# Fitting a nanobody to a surface-adhesin protein E-like domain

How can a binder cover greasy side chains while accommodating the charges among them? That is the problem posed by this site on a surface-adhesin protein E-like domain-containing protein from Enterobacterales, where strands mix aromatic, aliphatic and basic residues, and loops carry acids. All structures and binding effects here are computed, not measured.

Target: MKFPLWLMFFLLTGCALKNTTSPDTPAKKPAGLIKLLSDDHAINYADLRMVSMYQGNSHLRRFYTINNYKETKRISSQPPVYVNSSRMINVINCDKNQRSVMGWTLFTKPYAEGDIIYAKPDIGQWESFPPKSIIGMLAQLVCKIPADRLNPEPGQDIRKPLLDN

Starting nanobody: QVQLQESGGGLVQAGGSLRVSCAASGRTIGLYNMAWFRQAPGKEREFLAAMAWDGSTDYGDSVRGRFTISRDYAKNSVDLQLDGLRPEDTAVYYCAARLGPMLRRSAESYEYWGQGTQVTVSS

Numbering is sequential along each chain. Every swap is made in the incumbent, the best binder so far.

## The CDR2 and CDR3 contacts

Binder D54 hydrogen-bonds to target H41 and Y69, while binder G100 grazes target W104 and D122. Does D54→M + G100→V hurt or help binding?

Prediction: It hurts. The pose shifts, M54 rests against target Y69 and K73 without those hydrogen bonds, and V100 brushes target K120. Lost polar bonding or added bulk could be responsible.

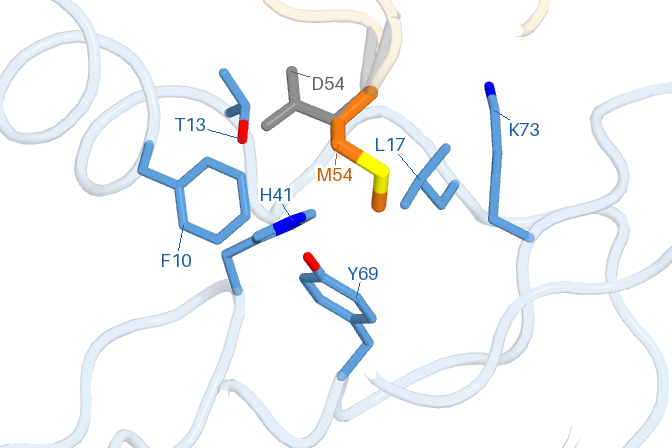
D54→M near target H41, Y69 and K73, with the old binder overlaid on the new pose (old side chain gray, new orange, target blue). Here and below, any dashes link polar atoms that lie close in one sampled model; a bond that most other predictions lack is treated as absent in the text.

Binder L99 lies against target Y118. Would L99→P make a stronger or weaker binder?

Prediction: Neither, so the incumbent stays. P99 meets target K120 instead, and binder R104 gains a salt bridge to target E127. Packing lost elsewhere may offset these gains.

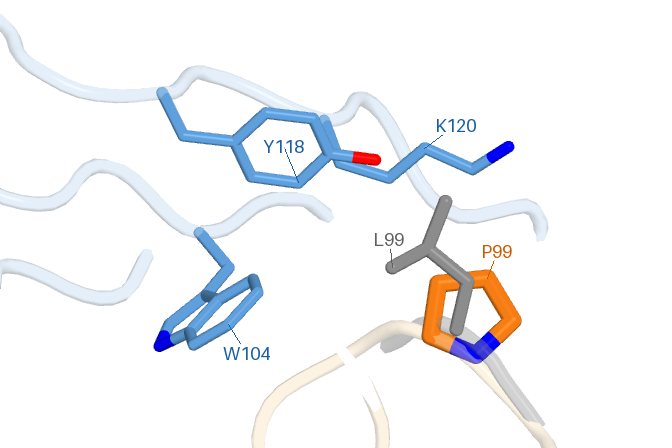
L99→P beside target W104, Y118 and K120.

Binder D54 bonds to target H41 and Y69, and binder G100 skims target W104 and D122. Would dropping D54→N + G100→L from the panel mean missing a better binder?

Prediction: No, binding declines sharply. The variant has no reliable pose, so contacts cannot explain why. Position 100 may lack room for leucine, but neither swap is isolated.

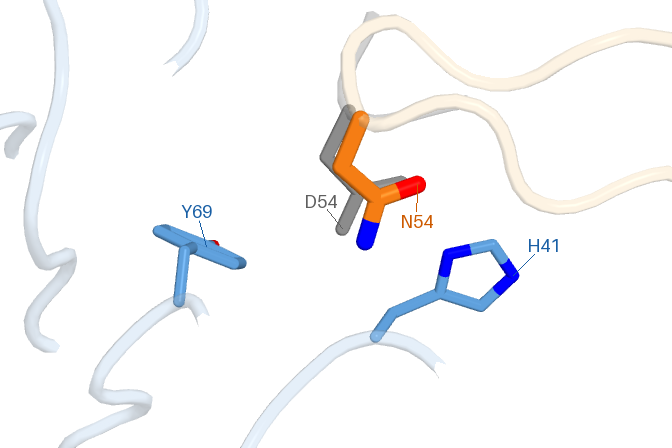
D54→N beside target H41 and Y69.

## CDR1 and the target's tail

Binder R27 hydrogen-bonds to the backbone of target D164, and binder L31 touches target I75 and Y118. Should we expect R27→V + L31→I to improve the binder?

Prediction: No, expect a decline. I31 keeps the same partners, but V27 makes no lasting contact. Losing the arginine's bond is a plausible cause, although contacts also disappear in CDR2 and CDR3.

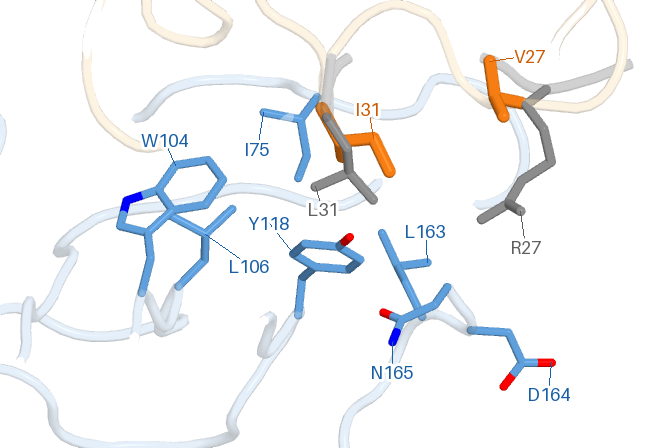
R27→V + L31→I near target I75, Y118 and D164.

## CDR3 across the strands

Binder R104 lies along target Q125 and hydrogen-bonds to it. Would R104→N likely compromise the binder's hold?

Prediction: Yes, severely. No dependable pose emerges. This lone swap suggests that the position benefits from reach, positive charge or both, which asparagine lacks.

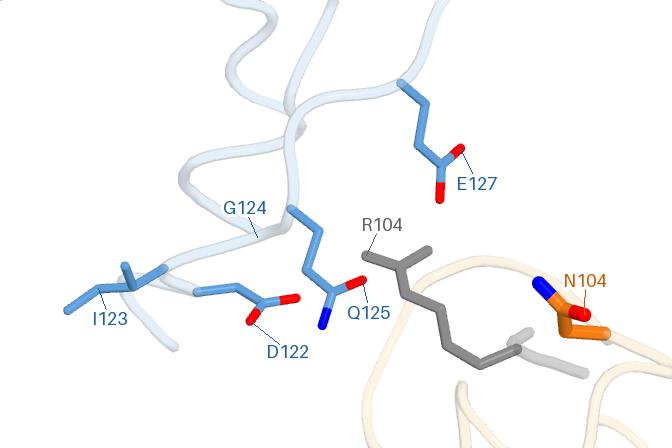
R104→N near target Q125 and E127.

Binder G100 makes only glancing contact, while binder P101 nestles among target M88, V101, W104 and D122. Does G100→W + P101→V help or hurt?

Prediction: It hurts greatly, leaving no trustworthy pose to inspect. Glycine and proline both suit tight turns, so replacing them together may distort the loop.

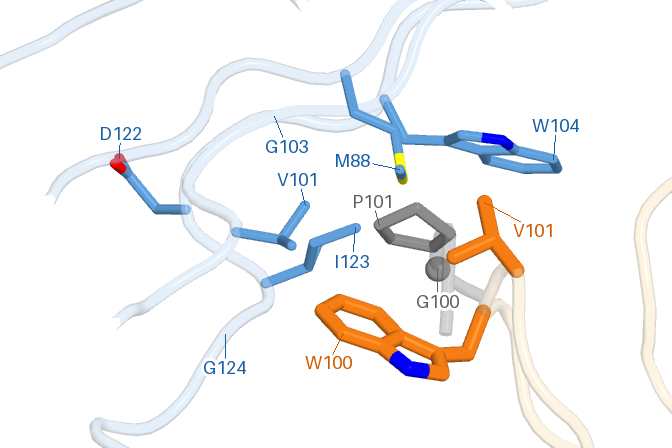
G100→W + P101→V near target M88, V101, W104 and D122.

## Around target Y69, I75 and Y118

Binder R27 bonds to the backbone of target D164, and binder D54 to target H41 and Y69. Would R27→Y + D54→G give a stronger or weaker binder?

Prediction: Much weaker, with no settled placement on the target. Both original side chains make hydrogen bonds, and losing either might contribute.

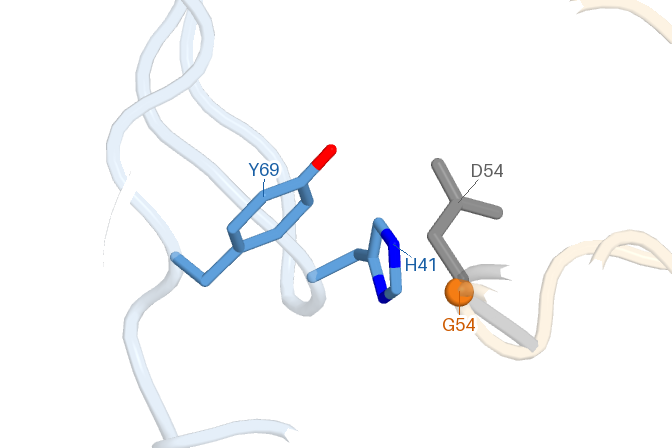
D54→G near target H41 and Y69, with the variant overlaid on the earlier pose.

Binder G30 scarcely reaches target I75, and binder L99 leans on target Y118. Would discarding G30→F + L99→V cost us a better binder?

Prediction: No, binding falls steeply. The pose is too uncertain to supply a reason. Since proline is tolerated at 99, losing leucine is unlikely to be the whole story.

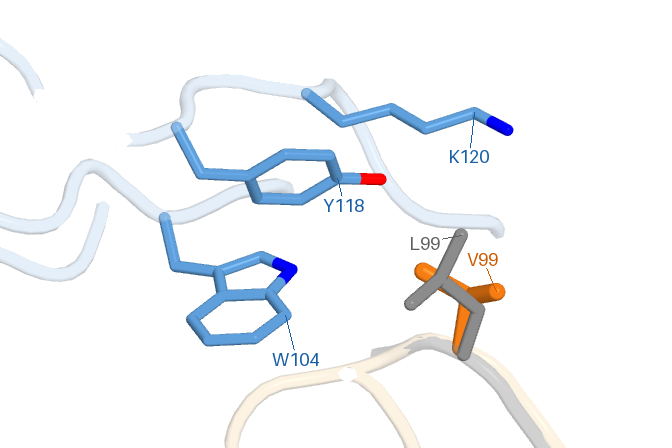
L99→V near target W104, Y118 and K120, with the variant overlaid on the earlier pose.

Binder G30 grazes target I75, while the side chain of binder D54 bonds to target Y69. Should G30→F + D54→F improve binding?

Prediction: No, expect it to weaken. F30 covers target K73, I75 and V83, and F54 meets target Y69 and K73 but cannot bond to the tyrosine. Binder W53 loses target Y69 and V83, suggesting that the new rings compete with existing packing.

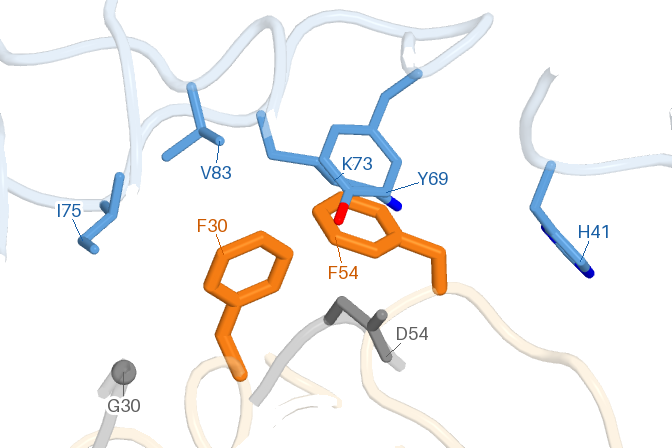
G30→F + D54→F among target H41, Y69, K73, I75 and V83.

Starting from those same contacts with target I75 and Y69, would G30→R + D54→S compromise the hold?

Prediction: Unlikely; it stays about the same, and the incumbent remains. In a shifted pose, S54 keeps a backbone bond to target H41, while R30 approaches the like-charged target R74. New bonds from binder G55 and S56 to target H41 and D39 may compensate.

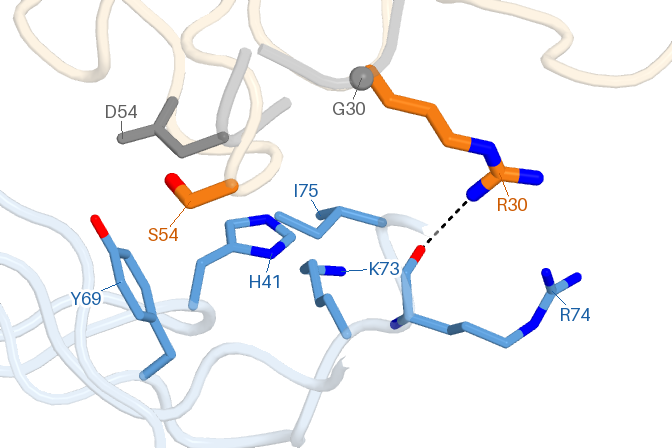
G30→R + D54→S near target H41, Y69, R74 and I75.

## The edge at target Q125 and E127

Binder P101 sits against target M88, V101, W104 and D122, and binder R104 bonds to target Q125. Does P101→Y + R104→L hurt or help?

Prediction: It hurts. Y101 finds target V101, W104 and I123, but L104 has no stable partner. Leucine probably suits this polar edge poorly, though the tyrosine may share the blame.

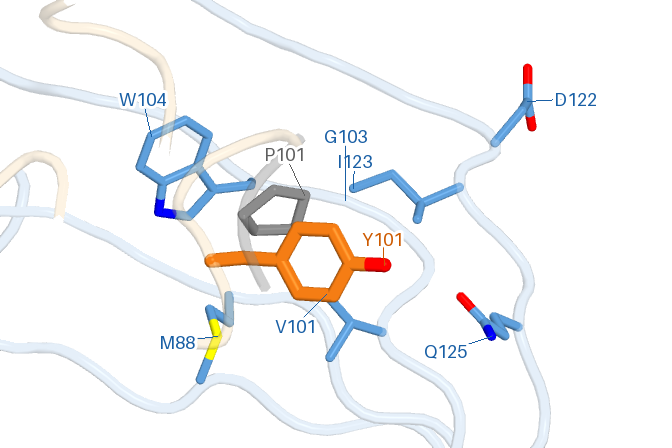
P101→Y near target M88, V101, W104 and I123.

Binder S56 brushes target H41, and binder R104 bonds to target Q125. Would you call S56→E + R104→K stronger or weaker?

Prediction: Stronger, and it becomes the incumbent. K104 forms a salt bridge with target E127, whereas E56 sits near another acid, target D39. Lysine looks the likelier contributor, but the paired swaps leave that unresolved.

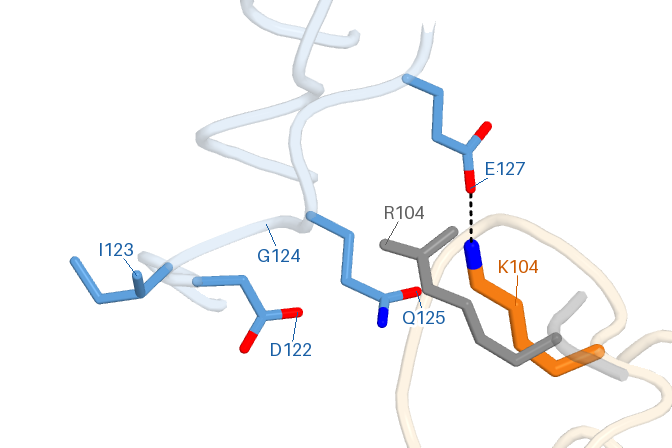
R104→K near target Q125 and E127.

## Around target I75 and S76

In this incumbent, binder T28 hydrogen-bonds to the backbone of target I75 and touches target S76. If we introduce T28→L, should binding improve?

Prediction: Yes, and the swap is carried forward. L28 settles against target Y118 and L163, while binder D54 regains its bond to target Y69. Burying leucine among hydrophobic neighbours plausibly outweighs the lost threonine bond.

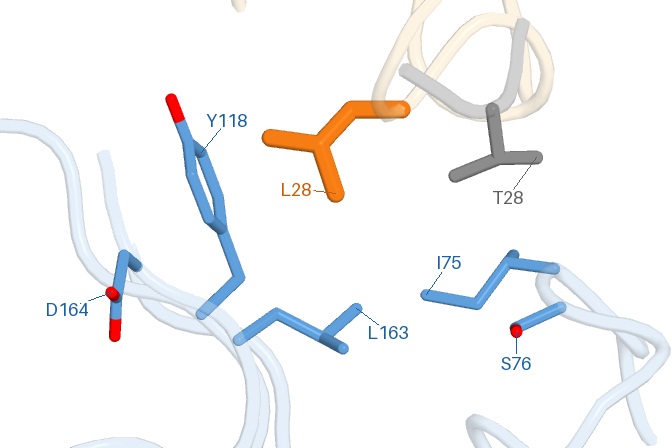
T28→L among target I75, S76, Y118 and L163.

Binder G30 now has no consistent contact, and binder R98 only skims target D122. Would leaving out G30→D + R98→K mean missing a better binder?

Prediction: Yes, it binds better and becomes the incumbent. D30 touches target I75 and hydrogen-bonds to the backbone and side chain of target S76. K98 lies near the like-charged target K120, so the aspartate's bonds are the more plausible benefit, though neither swap is tested alone.

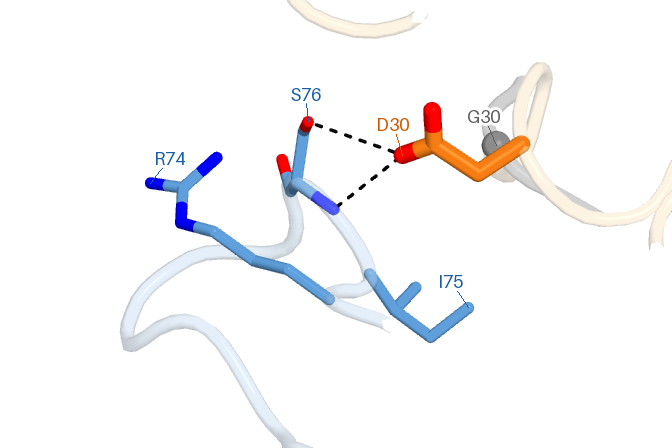
G30→D beside target R74, I75 and S76.

Binder D30 bonds to target S76, and binder D54 to target Y69 and, through its backbone, target K73. Would D30→G + D54→P loosen the hold?

Prediction: Yes, drastically, so the incumbent stays. G30 disengages, and P54 touches target Y69 and K73 without bonding to them. Removing hydrogen bonds from both loops probably costs more than the new packing elsewhere returns.

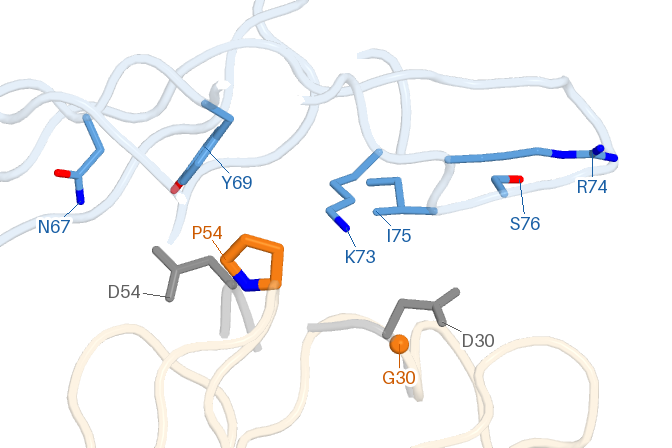
D30→G + D54→P near target Y69, K73, I75 and S76.

## The whole interface

The best design carries T28→L + G30→D + S56→E + R98→K + R104→K. Its interface is confidently modelled, and it is predicted to bind far better than the starting nanobody.

Final sequence: QVQLQESGGGLVQAGGSLRVSCAASGRLIDLYNMAWFRQAPGKEREFLAAMAWDGETDYGDSVRGRFTISRDYAKNSVDLQLDGLRPEDTAVYYCAAKLGPMLKRSAESYEYWGQGTQVTVSS

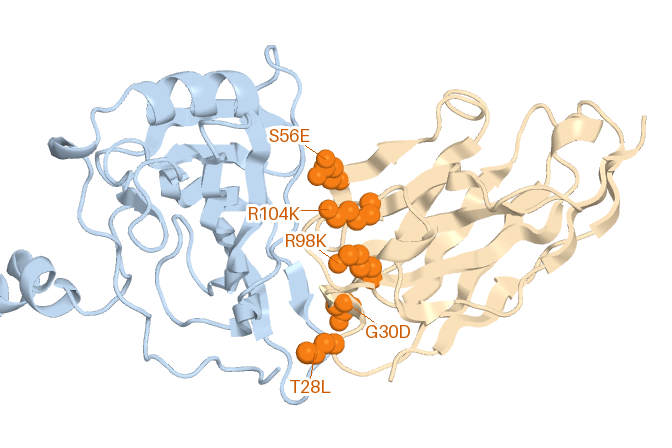
The final complex, with the target pale blue, the binder pale orange and the changed side chains as orange spheres.

The predictions favor a hydrophobic centre with polar anchors around it. Binder L28 and L31 cover target I75, L106, Y118 and L163, while binder W53, L99 and P101 gather around target W104. At the rim, they favor binder R27 reaching the backbone of target D164, aspartates at binder 30 and 54 bonding to target S76 and Y69, and a long, positive side chain at binder 104 facing target Q125 and E127.

They argue against asparagine at binder 104 and, less certainly because the swaps come in pairs, against leucine there, bulk at 100, phenylalanine at 30, nonpolar residues at 54, and replacing binder R27 or P101.